# Reading a Binder's Interface, One Mutation at a Time

The target is a SET domain-containing protein from Dacrymycetaceae, a family of jelly fungi. SET domains are best known for attaching methyl groups to lysines.

Target sequence: MHYGNKDTWAVADRAQVNPVWTIDDDACTSLRSGVLDKEADSYCAVIDDIHAGQEIVGRYTFDMKGTFQPRRALLHARKQIIKEAERMGCNVLIREGWSVTVLRRGDKDLRIEVVYRARPAQSEGIRSAKEPPFLNYLPPK

The binder is a small designed protein.

Starting design: EIEQAVHPDDDSAFIIIELDGKQIEIEFSSEEALFEFMDNLDFEIIRKLLNGEEVDIPAERIRLLN

In its predicted pose, the binder's first strand (Phe14 to Glu18) pairs backbone to backbone with the target strand running from Arg59 to Asp63. Its first helix lies over target residues Phe62 and Met64 and reaches the target helix that carries Arg72 and His76. A loop and second helix follow, where Phe43 and Arg47 meet Gln80 and Glu84.

Structures and outcomes here are computed, not measured: each call on binding comes from how a structure prediction model scored the interface. Every mutant is built on the best design so far and compared with it.

## Ser12Tyr and Arg47Gln

Ser12, in the loop before the first strand, only grazes the target's Asp63 and Lys65. Arg47, on the second helix, forms a salt bridge with the target's Glu84, though the like charge of Arg87 is close by. Should Ser12Tyr with Arg47Gln go into the affinity-maturation round?

No; the pair is predicted to weaken binding. The model settles on no reliable placement, so there are no new contacts to read. Glutamine has no charge to offer Glu84, which may contribute, but the two mutations can't be separated. The starting design stays the best so far.

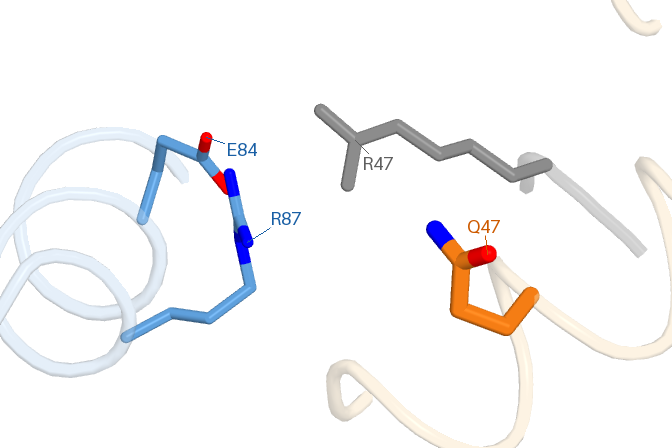
Close-up of Arg47Gln near target residues Glu84 and Arg87, with the old side chain gray, the new one orange and the target's residues blue. Dashes in these pictures mark polar contacts in a single prediction; the description keeps to bonds found in a majority of the models.

## Phe14Tyr and Met38Leu

Phe14 opens the binder's first strand, pairing through its backbone with the target's Asp63 and resting its ring there. Met38, on the first helix, sits against Phe62 and His76, and its backbone hydrogen-bonds to Gln80. What is the expected affinity change for the Phe14Tyr, Met38Leu variant?

A large decrease, by prediction. Again the pose is too uncertain to show contacts. Both swaps are modest in size, and nothing here explains so steep a drop or says which one causes it. Neither is kept.

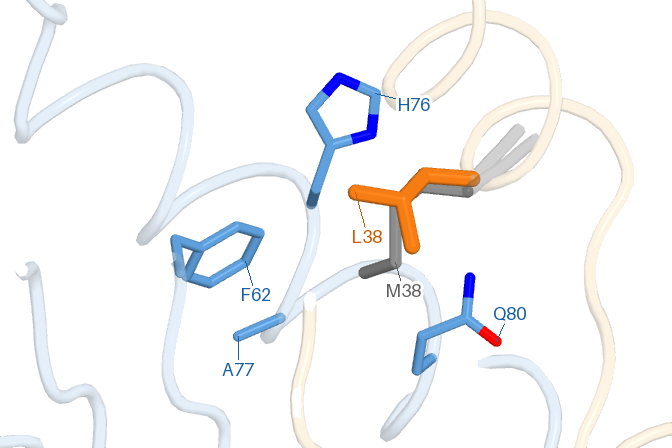
Close-up of Met38Leu near target residues Phe62, His76, Ala77 and Gln80.

## Gln4Pro

Gln4 lies in the binder's leading loop and has no steady contact with the target. True or false: Gln4Pro would boost the binder's affinity for the target.

True; predicted affinity goes up, and by a lot. Pro4 touches nothing either, yet contacts appear elsewhere: Glu31 and Phe35 now reach the target's Phe68, and Leu34 reaches Met64. Proline is stiffer than glutamine and may steady the loop, but the contacts don't prove it. This mutant becomes the best design so far.

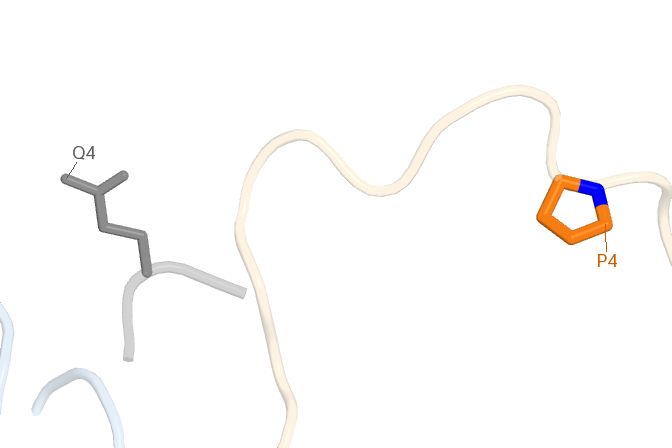
Close-up of Gln4Pro, with the old binder laid onto the new pose and no target residue close enough to be drawn.

## Glu32Lys and Leu34Tyr

Both residues are on the first helix. Glu32 forms a salt bridge with the target's Arg72, while Leu34 nestles against Phe62 and Met64. Sort Glu32Lys with Leu34Tyr into one of three bins: stronger binder, weaker binder, or no change.

Weaker binder, by a wide margin in the prediction. No dependable pose emerges. Lysine would set a positive charge near positive Arg72, a likely source of trouble, though Leu34Tyr could share the blame. Glu32 and Leu34 remain.

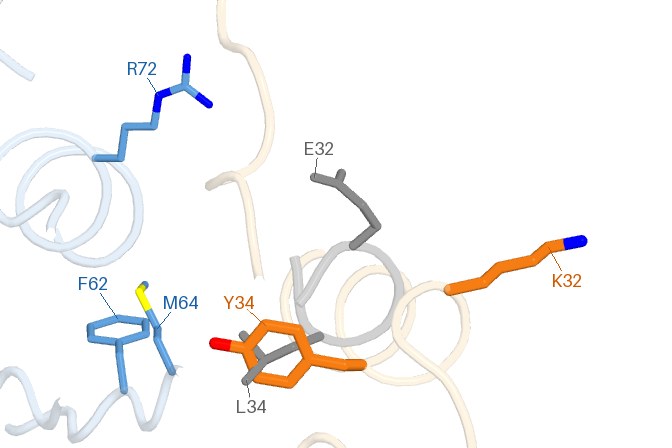
Close-up of Leu34Tyr and Glu32Lys near target residues Phe62, Met64 and Arg72.

## Asp9Ala and Phe35Trp

Asp9, in the leading loop, has no steady target contact. Phe35, in the middle of the first helix, touches the target's Phe62, Met64, Phe68, Arg72 and His76. Should Asp9Ala with Phe35Trp go into the affinity-maturation round?

Yes; the pair is predicted to strengthen binding. Trp35 keeps most of those neighbors and adds Ala73, though it gives up Phe68, and the backbones of Met38 and Asp39 each lose a hydrogen bond. Tryptophan's larger aromatic surface plausibly helps, but Asp9Ala came along and may matter too. Both mutations are carried forward.

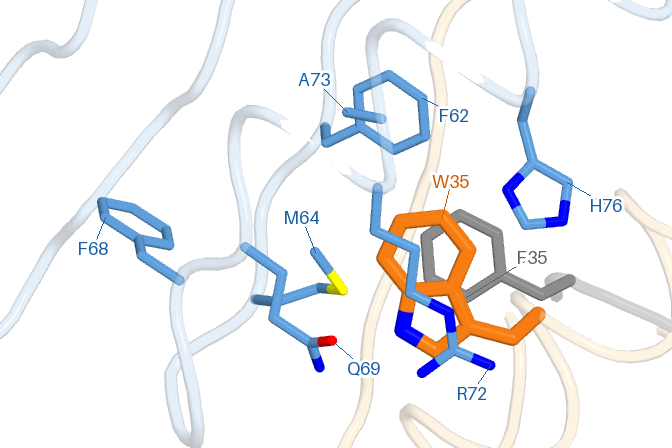
Close-up of Phe35Trp near target residues Phe62, Met64, Phe68, Gln69, Arg72, Ala73 and His76.

## Met38Leu

Met38Leu returns, this time alone and in the newer background. Met38 still rests on the target's Phe62 and His76. What is the expected affinity change for the Met38Leu variant?

A large decrease is predicted. Leu38 touches the same two residues, so its own contacts don't explain the result. Nearby, Leu34 loses Phe62 and Met64, which suggests that leucine's different shape unsettles the helix's fit. Met38 stays. In this background, then, Met38Leu is harmful by itself; the earlier Phe14Tyr remains unjudged.

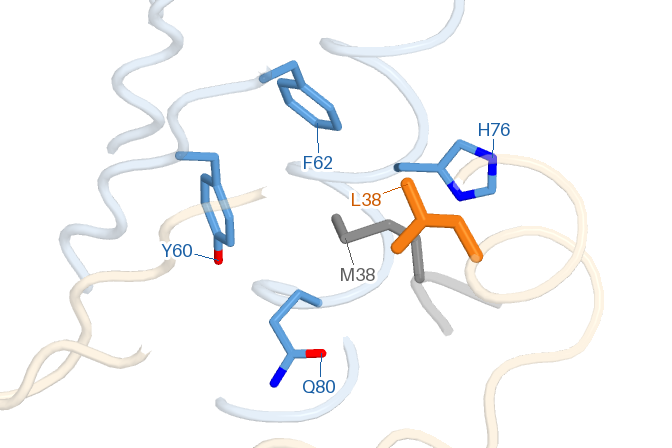
Close-up of Met38Leu near target residues Tyr60, Phe62, His76 and Gln80.

## Trp35Tyr

Trp35 now spans the target's Phe62, Met64, Arg72, Ala73 and His76. True or false: Trp35Tyr would boost the binder's affinity for the target.

False; predicted affinity goes down sharply. The model no longer places the binder with confidence. Tyrosine is still aromatic, but it is smaller and carries a polar hydroxyl, so it probably covers this patch less well. Trp35 stays.

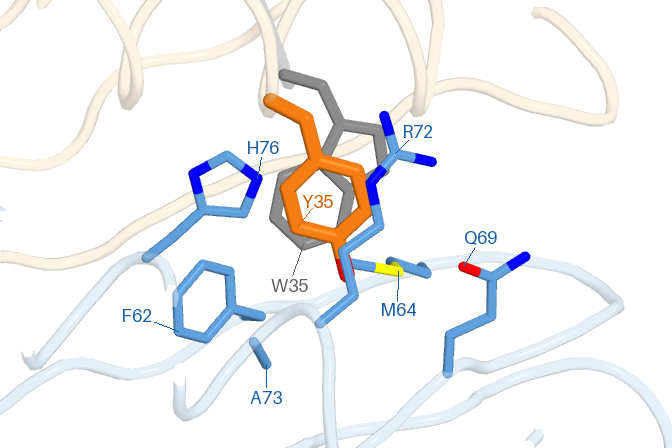
Close-up of Trp35Tyr near target residues Phe62, Met64, Gln69, Arg72, Ala73 and His76.

## Glu31Asp

Glu31, near the start of the first helix, leans on the target's Met64. Sort Glu31Asp into one of three bins: stronger binder, weaker binder, or no change.

Weaker binder, the prediction says. Oddly, Asp31 looks busier: it touches Met64 and Lys65 and hydrogen-bonds to the backbone of Lys65 and Gly66. But Ile15 loses Tyr60, Met38 loses Phe62 and Leu41 loses Gln80. The shorter acid may draw the helix into a poorer overall fit. Glu31 stays.

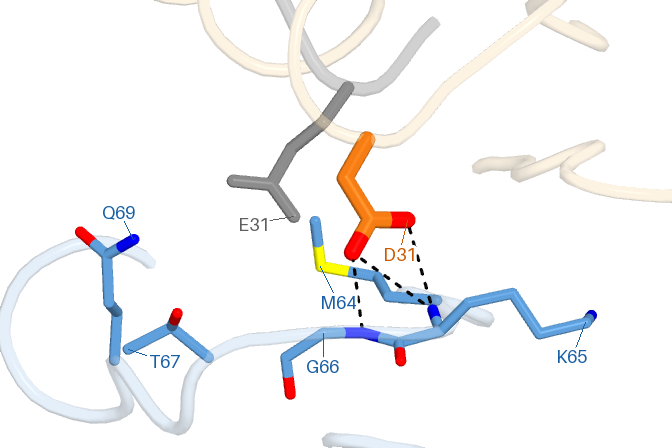
Close-up of Glu31Asp near target residues Met64, Lys65, Gly66, Thr67 and Gln69.

## Arg47His

Arg47 still pairs with the target's Glu84 beside Arg87. Should Arg47His go into the affinity-maturation round?

No; it is predicted to undermine binding badly. His47 hydrogen-bonds to both Glu84 and Arg87, so contact isn't lost. Histidine is mostly uncharged at neutral pH, however, and probably answers Glu84's charge less well, as might the earlier glutamine. Arg47 stays.

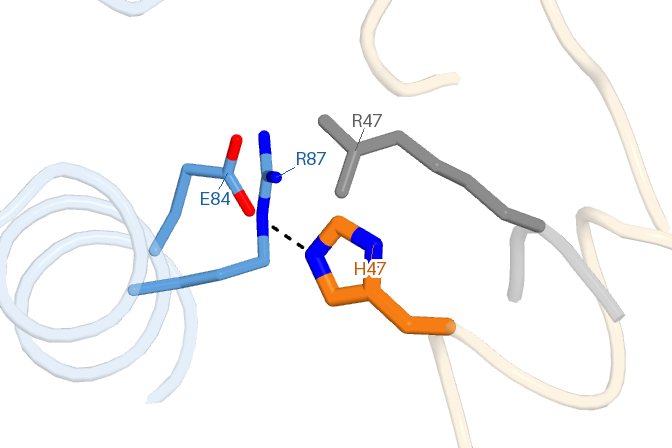
Close-up of Arg47His near target residues Glu84 and Arg87.

## Phe14Ile

Phe14 pairs with Asp63 through its backbone, and its ring rests on the same residue. What is the expected affinity change for the Phe14Ile variant?

An increase, in the model's estimate. Ile14 keeps the backbone pairing but drops the side-chain contact, while Glu31 gains a hydrogen bond to the backbone of Gly66. Perhaps a large aromatic ring beside the charged Asp63 was worth little. Ile14 joins the best design so far.

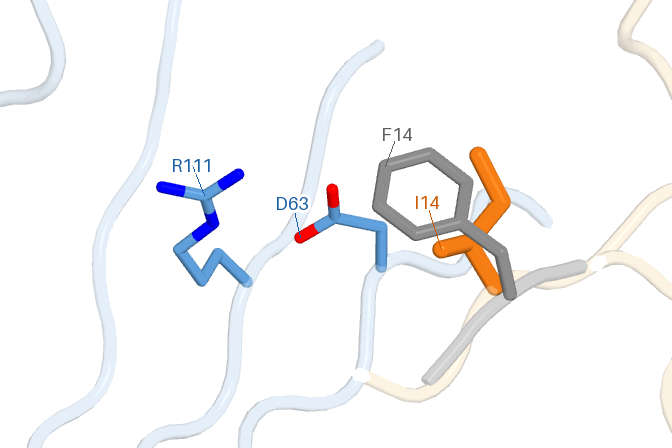
Close-up of Phe14Ile near target residues Asp63 and Arg111.

## Leu41Phe

Leu41, in the loop between the helices, lies against the target's Gln80, and its backbone hydrogen-bonds to Lys83. True or false: Leu41Phe would boost the binder's affinity for the target.

False; predicted affinity goes down. Phe41 keeps both contacts and adds a backbone hydrogen bond to Gln80, while neighboring Phe43 trades Ile56 for Tyr60. The bulkier ring may crowd this turn. Leu41 stays.

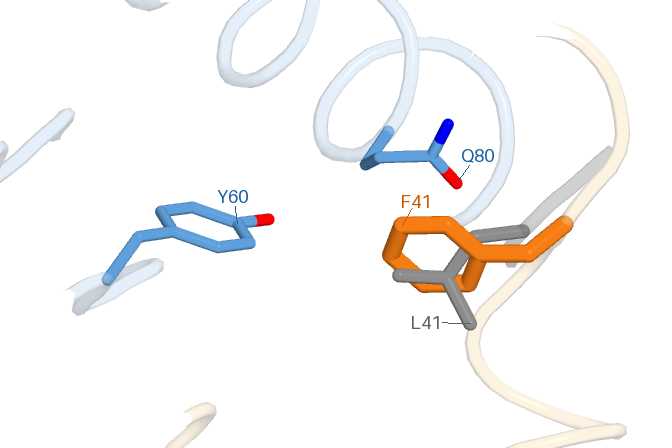
Close-up of Leu41Phe near target residues Tyr60 and Gln80.

## Trp35Arg

Trp35 now also reaches the target's Gln69, alongside Phe62, Met64, Arg72, Ala73 and His76. Sort Trp35Arg into one of three bins: stronger binder, weaker binder, or no change.

Weaker binder, with a large predicted loss and no trustworthy pose. Arginine gives up the aromatic surface and brings a positive charge toward Arg72, which probably repels it. Trp35 stays.

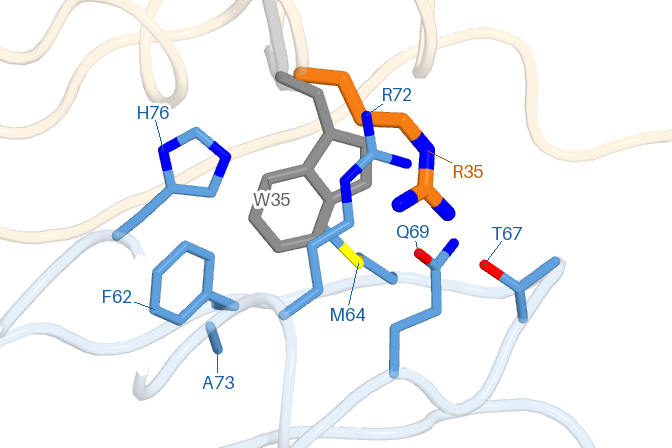
Close-up of Trp35Arg, laid onto the earlier design's pose, near target residues Phe62, Met64, Thr67, Gln69, Arg72, Ala73 and His76.

## Asp10Leu

Asp10, in the leading loop, just grazes the target's Lys65. Should Asp10Leu go into the affinity-maturation round?

Optional; predicted binding seems unaffected. Leu10 settles against Lys65 more firmly, but it gives up a negative charge near a positive one, so gain and loss may cancel. Asp10 is kept.

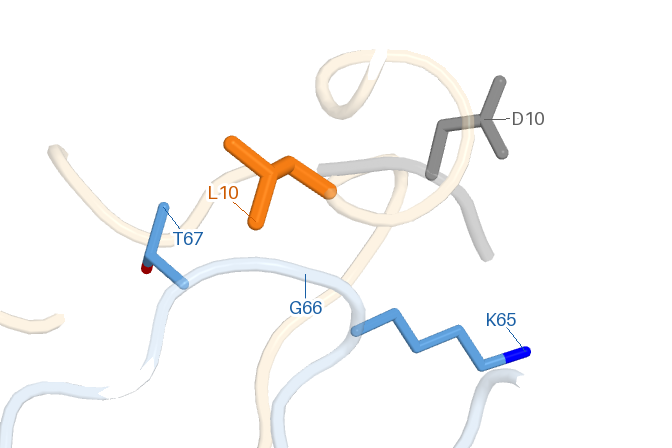
Close-up of Asp10Leu, with the old binder laid onto the new pose, near target residues Lys65, Gly66 and Thr67.

## Ile16Thr

Ile16, mid-strand, pairs backbone to backbone with the target's Thr61. What is the expected affinity change for the Ile16Thr variant?

None to speak of, according to the prediction. The strand pairing survives, though Glu31 loses a hydrogen bond to the backbone of Lys65 and Leu34 loses Met64. Since the backbone makes the contact here, the side chain probably matters less. Ile16 is kept.

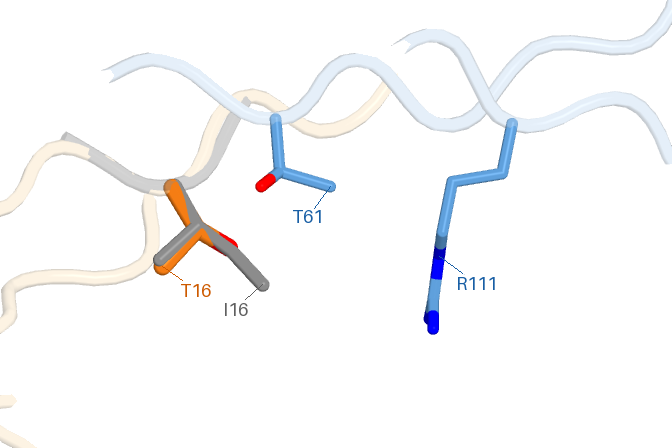
Close-up of Ile16Thr near target residues Thr61 and Arg111.

## Val6Glu

Val6 sits in the leading loop without a steady target contact. True or false: Val6Glu would boost the binder's affinity for the target.

False; predicted affinity stays level. Glu6 finds no steady partner either, so the added charge probably has nothing to act on. Val6 is kept.

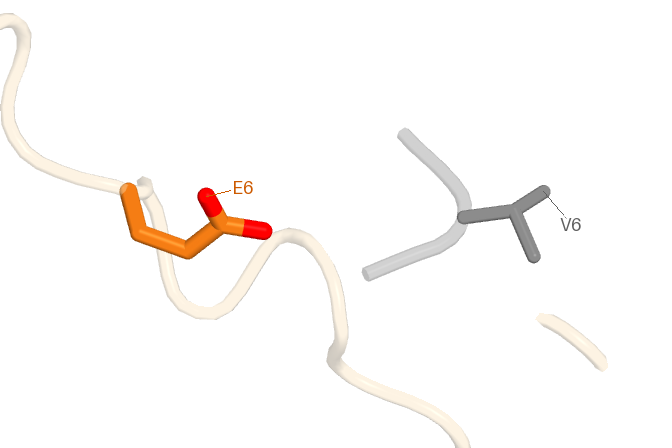
Close-up of Val6Glu, with the old binder laid onto the new pose and no target residue close enough to be drawn.

## Phe43Tyr

Phe43, at the start of the second helix, fits among the target's Ile56, Gln80, Ile81 and Glu84. Sort Phe43Tyr into one of three bins: stronger binder, weaker binder, or no change.

Weaker binder, and the predicted loss is large. Tyr43 leaves Ile56 and Ile81 and turns up beside Lys79, Gln80 and Lys83. Its polar hydroxyl is likely a poor match for the two oily isoleucines. Phe43 stays.

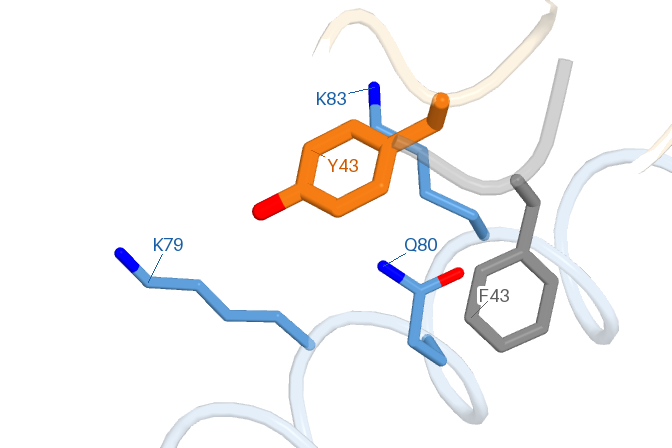
Close-up of Phe43Tyr, with the old binder laid onto the new pose, near target residues Lys79, Gln80 and Lys83.

## Leu41Ile

Leu41 still covers the target's Gln80, with its backbone bonded to Lys83. Should Leu41Ile go into the affinity-maturation round?

Optional; binding is predicted to hold steady. Ile41 keeps both contacts and adds a backbone hydrogen bond to Gln80, while Phe43 loses Ile81. Isoleucine matches leucine in size and oiliness, which probably explains the tie. Leu41 is kept.

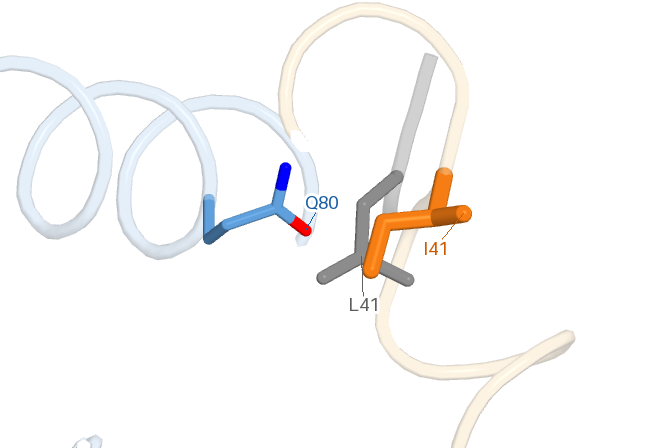
Close-up of Leu41Ile near target residue Gln80.

## Ala13Asn and Glu18Trp

Ala13, at the strand's start, grazes the target's Asp63 and Met64. Glu18, at its far end, pairs through its backbone with Arg59 and lies against it. What is the expected affinity change for the Ala13Asn, Glu18Trp variant?

A large decrease, as modelled. Both new residues keep the old contacts, but Glu31 loses its hydrogen bonds to the backbone of Lys65 and Gly66. Tryptophan also removes a negative charge beside Arg59, a possible cost, though the pair can't be untangled. Neither is kept.

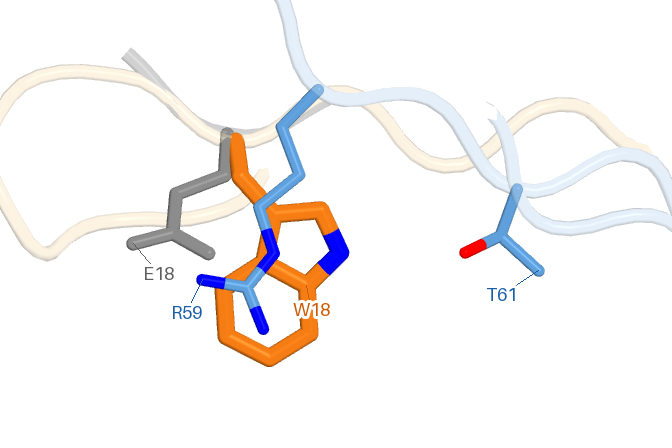
Close-up of Glu18Trp near target residues Arg59 and Thr61.

## The design that comes out on top

The overall best is the Phe14Ile mutant, which carries Gln4Pro, Asp9Ala, Phe14Ile and Phe35Trp. It is predicted to bind far better than the starting design.

Final design: EIEPAVHPADDSAIIIIELDGKQIEIEFSSEEALWEFMDNLDFEIIRKLLNGEEVDIPAERIRLLN

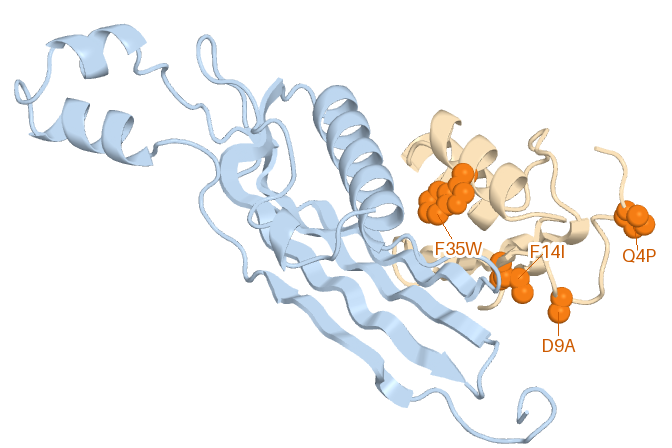
The whole final complex, with the target pale blue, the binder pale orange and the side chains that differ from the start shown as orange spheres.

## What this target wants from a binder

The predictions favor a strand that pairs with target residues Arg59 to Asp63. Its backbone does much of the work: position 16 tolerates isoleucine or threonine, and position 14 does better with isoleucine than phenylalanine.

On the first helix, position 35 calls for a broad aromatic. Tryptophan is favored over tyrosine and arginine, while its edge over phenylalanine is less certain because Asp9Ala came with it. Position 38 wants methionine rather than leucine, for reasons the contacts leave unclear, and position 31 wants glutamate rather than the shorter aspartate.

Farther along, position 41 accepts leucine or isoleucine but not the bulkier phenylalanine. Position 43 wants phenylalanine, without tyrosine's hydroxyl, against Ile56 and Ile81. Position 47 favors arginine facing Glu84: histidine alone is predicted to do much worse, and glutamine fared poorly in company.

Avoid adding positive charge near Arg72; arginine at position 35 fails there, and lysine at 32 did so alongside another mutation. Finally, don't ignore residues that touch nothing. Gln4Pro gives a large predicted gain from outside the interface, although Val6Glu shows that many such changes may do little.